The target is UPF0102 protein DMD41_03130, from Bacteria.

Target sequence: MRSGLRSDPQEWTDERHRQGLAGERQAIRYLQSRGWFVLAHRFRMGRTEIDLVARRGRLVAFIEVKARRSDAFGSPLEAVTGAKRRELVKAARAWVDRLGRPTDVYRFDCIALTGDRLEHLEDAFRPGWR

Starting nanobody, numbered sequentially along its chain: QVQLVETGGGLVQPGGSLRLSCTASGFTSDDNIMTWYRQAPGKQRELVAVIMVGEPQTNYTDSVRGRFTISRDNTKNMVYLQMNSLKPEDTAVYYCNVNGGESWGQGTQVTVSS

Co-folded model of the target and the binder:
Amino acid sequence: MRSGLRSDPQEWTDERHRQGLAGERQAIRYLQSRGWFVLAHRFRMGRTEIDLVARRGRLVAFIEVKARRSDAFGSPLEAVTGAKRRELVKAARAWVDRLGRPTDVYRFDCIALTGDRLEHLEDAFRPGWR
Amino acid sequence: QVQLVETGGGLVQPGGSLRLSCTASGFTSDDNIMTWYRQAPGKQRELVAVIMVGEPQTNYTDSVRGRFTISRDNTKNMVYLQMNSLKPEDTAVYYCNVNGGESWGQGTQVTVSS
């Protein structure tokens, strides 16, 4: 018998996903209260995930959700590195190709959560393709 | 990967009702956002209703609010769209989608005509 086989890999993957899920659900509730339709949760392109995709009118926002400690002083924008931004842009293109309308306007946002407080950073970075 | 089948469409008179069903399989997560879209001839697909699994949250485009109800069977990957007080402008092919995925079913035709 092979020793060292781990339990179901789905279980430990699920645990990590559950750790981020409460913050994402809080962000979804916030977005809906502001008139957004949340259209995707953990939208995948290859190995890249966009936490949320939401629409309000013609505006489609690709949104990263980050939890912050209550004593943190740094900018929420530090959570999205240049390499991460490039991967998010690739995944966003997949959304646009599948579901985009010619009149849609696209934006990348960040939502930072500190306990019960929420900061929505609109237009957190520009993808360069309009 | 994700497979989607829409059923329940048909021809009804204005003021009538239909219930659409979407069977979805191939999911790897329980926290999915499931969406009904519709597409009339010559138009782009438009959003109708959204339901998030795991939180009892729904939302509707203004043109159907109060008339349509999206719901889900908690034990299955099935989503329903109850359509009441149907109008000619609701005539379209209705499609369901999961998390903006690339998979689409063939849709189900709804025709509202006297």

All structures and effects on binding here are computed predictions, not measurements.

N59I would impair recognition of the target. True?

True, predicted recognition is severely impaired. The binder's N59, in CDR2, rests against target F37, and with isoleucine there the complex cannot be modelled reliably. A hydrophobic residue might seem a natural partner for an aromatic ring, but its branched shape may fit poorly.

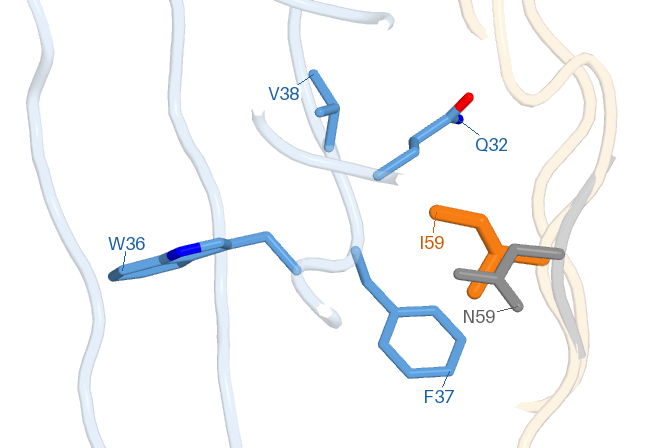
N59I laid onto the earlier pose, with the old side chain gray, the new one orange and target Q32, W36, F37 and V38 blue. These views use one predicted model apiece and draw its polar contacts as dashes; the description keeps to bonds found in a majority of the models.

How would you characterise the impact of N99S on the bound state?

The modelled bound state is greatly destabilised. N99, in CDR3, hydrogen-bonds to the backbone of target H41, whereas the serine variant finds no dependable binding position. Serine is also polar, but is probably too short to reach the same partner.

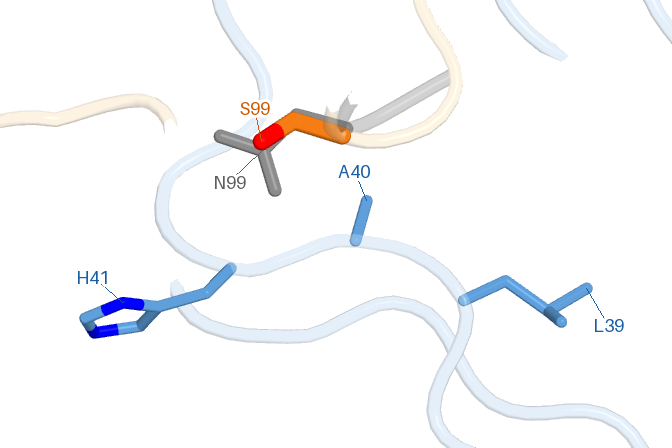
N99S laid onto the earlier pose, beside target L39, A40 and H41.

True or false: the Q57K variant should bind less tightly than the running best.

True, it is predicted to bind less tightly. Glutamine and lysine at this CDR2 position both lie against target Q32, but elsewhere the binder's D31 loses contact with target L21. The added positive charge may be unwelcome near target R29.

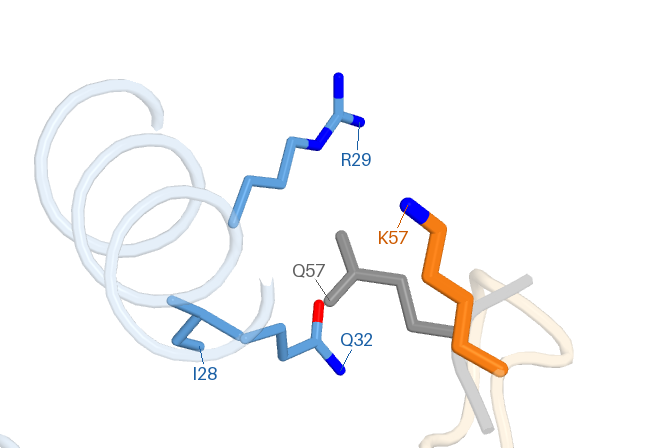
Q57K with target I28, R29 and Q32.

Is it true that G54L would impair recognition of the target?

Not true; predicted recognition improves, and G54L joins the running best. This CDR2 position only grazes target R25, before and after. Elsewhere, binder N32 gains a hydrogen bond to target H41, while binder D31 loses its contact with target L21 and its salt bridge to R25. The benefit may therefore be indirect, arising from how the loops settle.

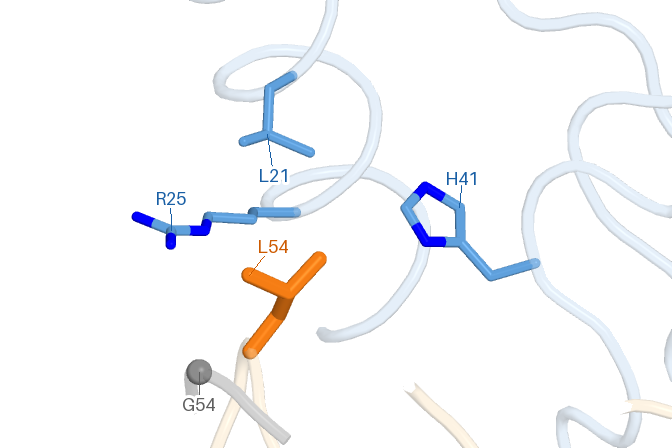
G54L with target L21, R25 and H41.

What does T35I do to the bound state?

It strongly destabilises the computed bound state. T35, in CDR1, makes only glancing contact with target L39, and the isoleucine variant cannot be placed with any certainty. So slight a contact explains little, though threonine's smaller size or its hydroxyl may matter within the nanobody itself.

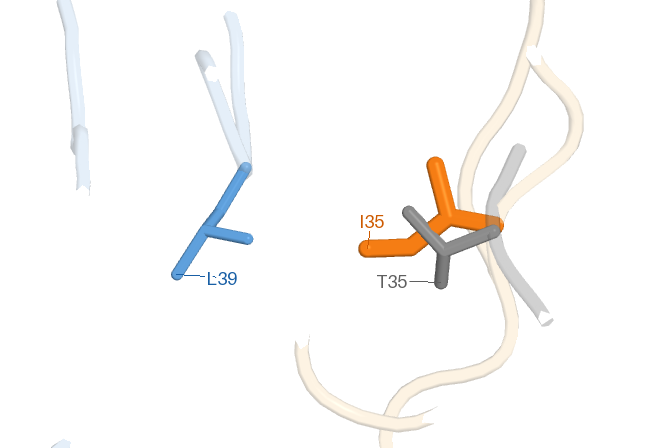
T35I beside target L39.

True or false: G101P should give weaker binding than the running best.

True, predicted binding is weaker. G101, in CDR3, just brushes target R98, whereas proline presses against target F43, W95, R98 and L99, and binder N99 gains packing against target H41. These added contacts do not explain the decline. Proline restricts the backbone, so it may strain a loop shape that glycine adopts easily.

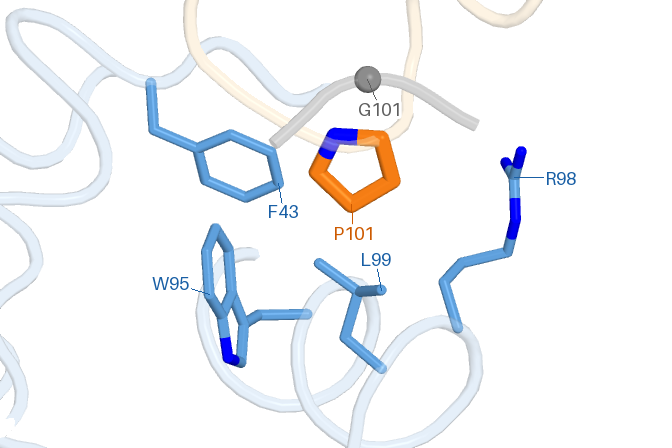
G101P with target F43, W95, R98 and L99.

I33L would impair recognition of the target. Is that so?

Yes, computed recognition suffers badly. I33, in CDR1, lies along the target strand formed by V38, L39, A40 and H41, and leucine keeps all of these contacts except L39. Binder N32 also loses its hydrogen bond to target H41, and binder N99 its packing against target A40, although binder L54 now meets target R25. Moving the side chain's branch point apparently upsets a precise fit.

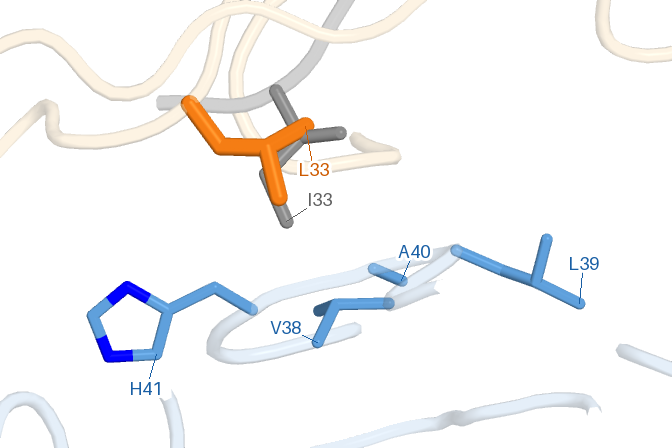
I33L with target V38, L39, A40 and H41.

How does the bound state respond to G100L?

It is predicted to be heavily destabilised. G100, in CDR3, sits lightly among target L39, A40, F43, W95, R98 and L99, and with leucine no credible complex emerges. The surroundings are largely hydrophobic, but the loop probably approaches too closely to accommodate a bulky side chain.

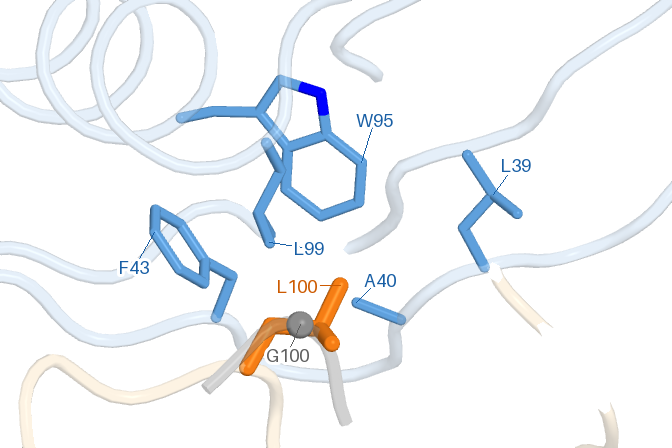
G100L with target L39, A40, F43, W95 and L99.

True or false: the G100N variant should hold the target less tightly than the running best does.

True, its expected binding is weaker. In place of glycine's light contacts, asparagine hydrogen-bonds to the backbone of target L39 and leans on target W95 and L99. However, binder Q44, L47 and N99 lose their packing against target R101, L39 and A40, respectively. The new bond may only partly repay the cost of making room.

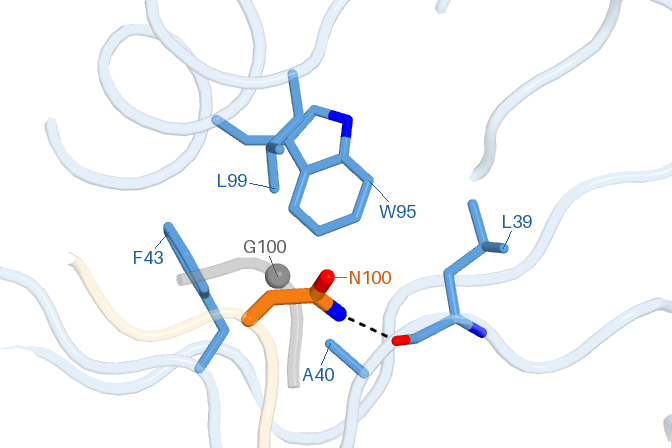
G100N with target L39, A40, F43, W95 and L99.

V50I would impair recognition of the target. True?

True, modelled recognition is impaired. V50, in CDR2, skims target F37, V38 and L39, while isoleucine bears more firmly on F37. The contacts give no clear cause, though the extra methyl group may crowd an already close fit.

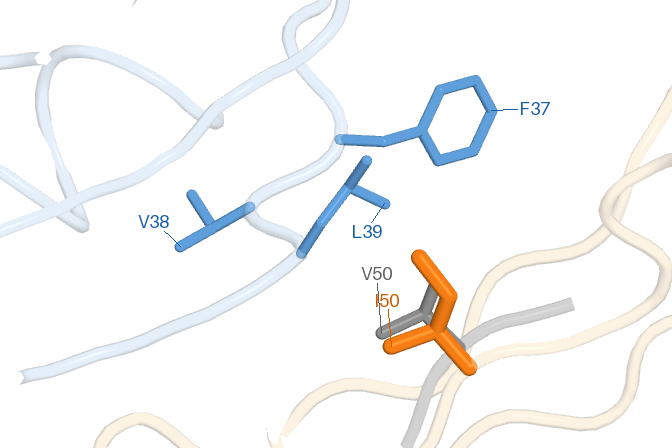
V50I with target F37, V38 and L39.

How would you describe the effect of G100F on the bound state?

The predicted bound state is sharply destabilised. Where glycine fits between the target's L39 strand and W95 helix, phenylalanine leaves the binder without a trustworthy placement. Aliphatic, polar and aromatic replacements have all lost to glycine, which suggests a need for its small size or its backbone freedom.

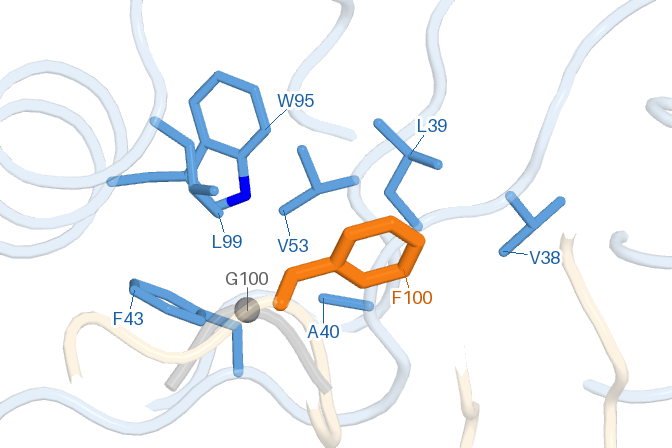
G100F laid onto the earlier pose, among target residues including L39, F43, W95 and L99.

True or false: the D30R variant should bind less tightly than the running best.

False; it is predicted to bind more tightly, and D30R is carried forward alongside G54L. D30, in CDR1, has no consistent contact with the target, whereas the longer, positive arginine forms a salt bridge with target E49. It also comes near the like charges of target R42 and R44, but the attraction appears to outweigh that repulsion.

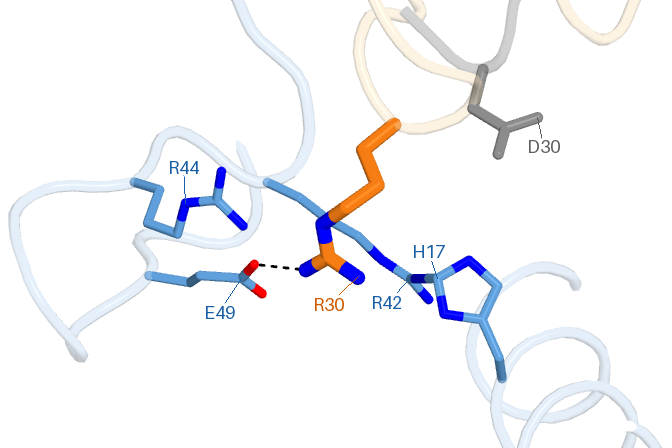
D30R with target H17, R42, R44 and E49.

Is it true that I33T would impair recognition of the target?

It is, and the predicted loss is large. Isoleucine spans target V38 through H41, while the threonine variant yields no reliable arrangement. Threonine keeps the branch next to the backbone but is smaller and polar. Together with I33L, this suggests that the strand needs both isoleucine's shape and its hydrophobic bulk.

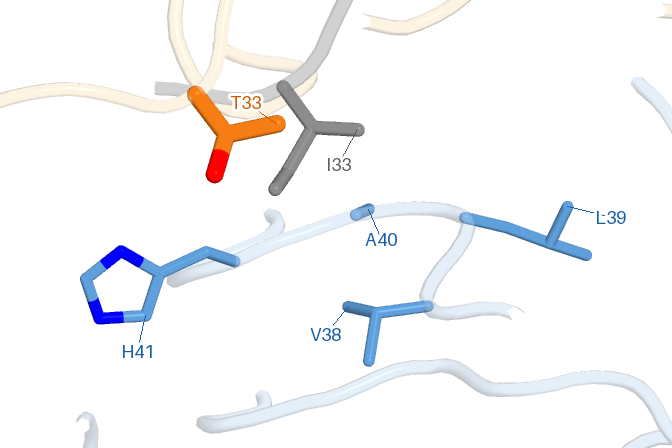
I33T with target V38, L39, A40 and H41.

What is the impact of M52L on the bound state?

The modelled bound state is about as stable as before, and the edit is not kept. M52, in CDR2, rests on target I28, while leucine only brushes target I28, Q32 and V38. Binder E55 and Q57 gain packing against target R29 and Q32, respectively, which may compensate.

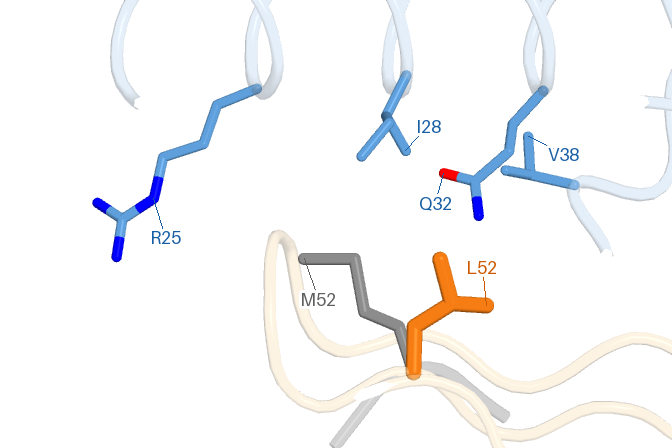
M52L with target R25, I28, Q32 and V38.

True or false: Q57I should loosen binding relative to the running best.

False; predicted binding is roughly equal, so glutamine stays. In the running best, Q57 only skirts target R29 and Q32, and isoleucine does the same. Target Q32 gains a hydrogen bond with the backbone of binder T58 and contact with binder N59, without a net benefit. This position seems to accept a neutral replacement more readily than lysine.

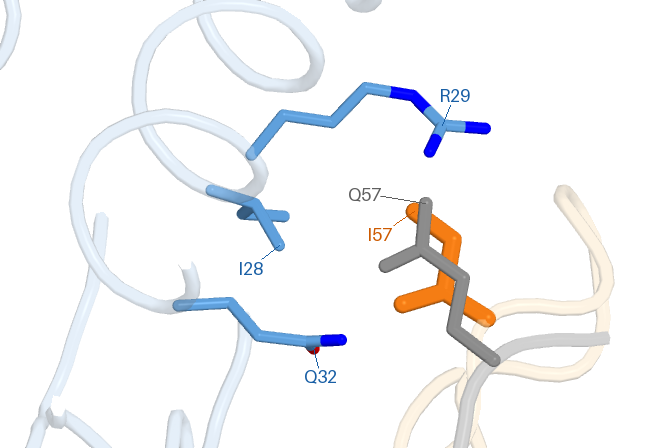
Q57I with target I28, R29 and Q32.

L54V would impair recognition of the target. True?

Not true; computed recognition stays steady, and leucine is retained. In the running best, L54 now lies against target L21, whereas valine contacts target R25, one helical turn away. Either hydrophobic side chain seems able to find a comparable resting place on this helix.

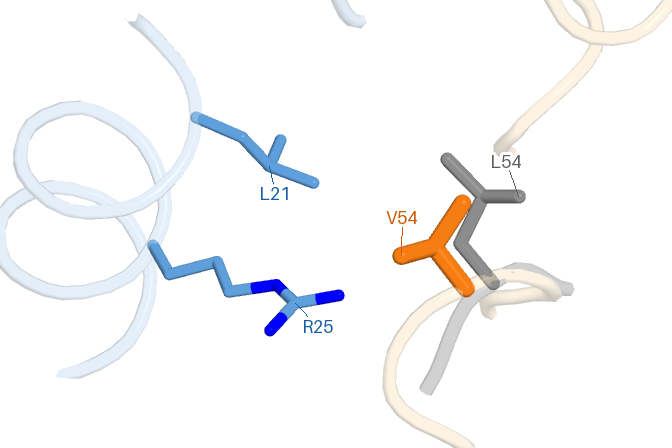
L54V with target L21 and R25.

How would you characterise the impact of N97W on the bound state?

The bound state is predicted to be far less stable. N97, at the base of CDR3, has only marginal contact with target L99, and the tryptophan variant gives no convincing complex. Its large rings probably crowd the interface or distort the loop.

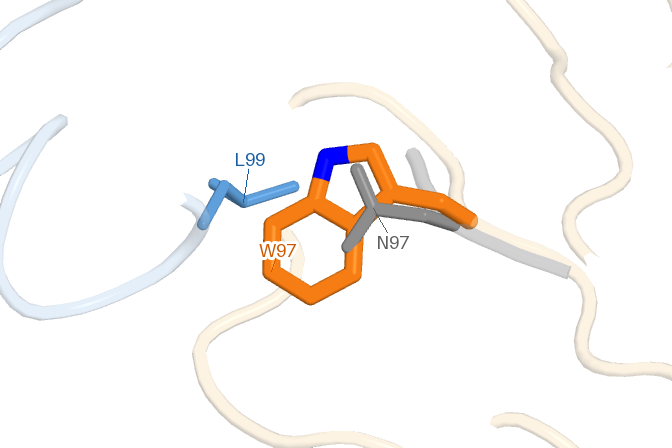
N97W laid onto the earlier pose, beside target L99.

True or false: the N59E variant should bind less tightly than the running best.

True, its predicted binding is much weaker. Glutamate still meets target F37, and binder L54 and N99 gain packing against target R25 and H41. However, binder N32 loses its packing against target H41, and framework Q44 its hydrogen bond to target T103. A longer, charged side chain beside the aromatic ring may be costly to bury and may shift the binder.

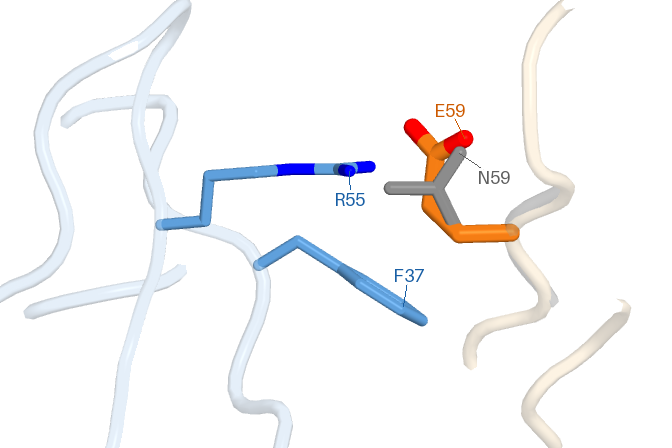
N59E with the old binder laid onto the new pose, showing target F37 and R55.

The best design overall is D30R/G54L, which is predicted to bind better than the starting nanobody.

Final sequence: QVQLVETGGGLVQPGGSLRLSCTASGFTSRDNIMTWYRQAPGKQRELVAVIMVLEPQTNYTDSVRGRFTISRDNTKNMVYLQMNSLKPEDTAVYYCNVNGGESWGQGTQVTVSS

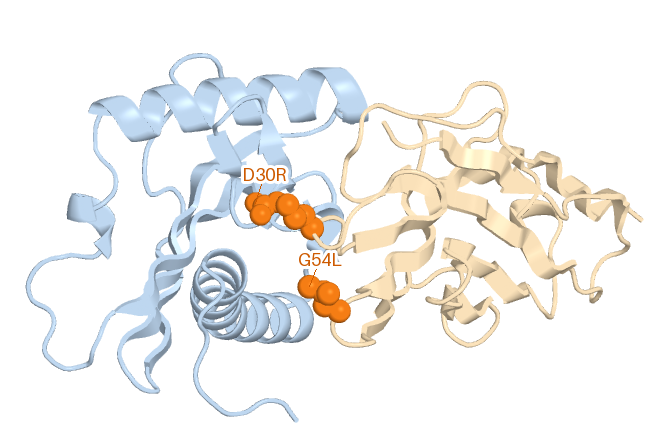
The final complex, with the target pale blue, the binder pale orange and the D30R/G54L side chains as orange spheres.

What does this target want from a binder?

The predictions favor a close fit along the target strand from F37 to H41. On the binder, that means isoleucine at 33, asparagine at 99 to reach the target backbone, and asparagine at 59 against the aromatic ring, supported by N32 and framework L47. Framework Y37 and W104 also cover target L99, although neither was varied.

Around this core, the predictions favor complementary charges: binder R30 with target E49, binder E55 with target R25 and R29, and binder E102 with target R98. Only the first pairing was tested by an edit. Hydrophobic CDR2 residues have some latitude, with methionine or leucine at 52 and leucine or valine at 54.

They also favor keeping the binder's glycines at 100 and 101, and avoiding added bulk at 35, 50 and 97, lysine at 57, and isoleucine or glutamate at 59.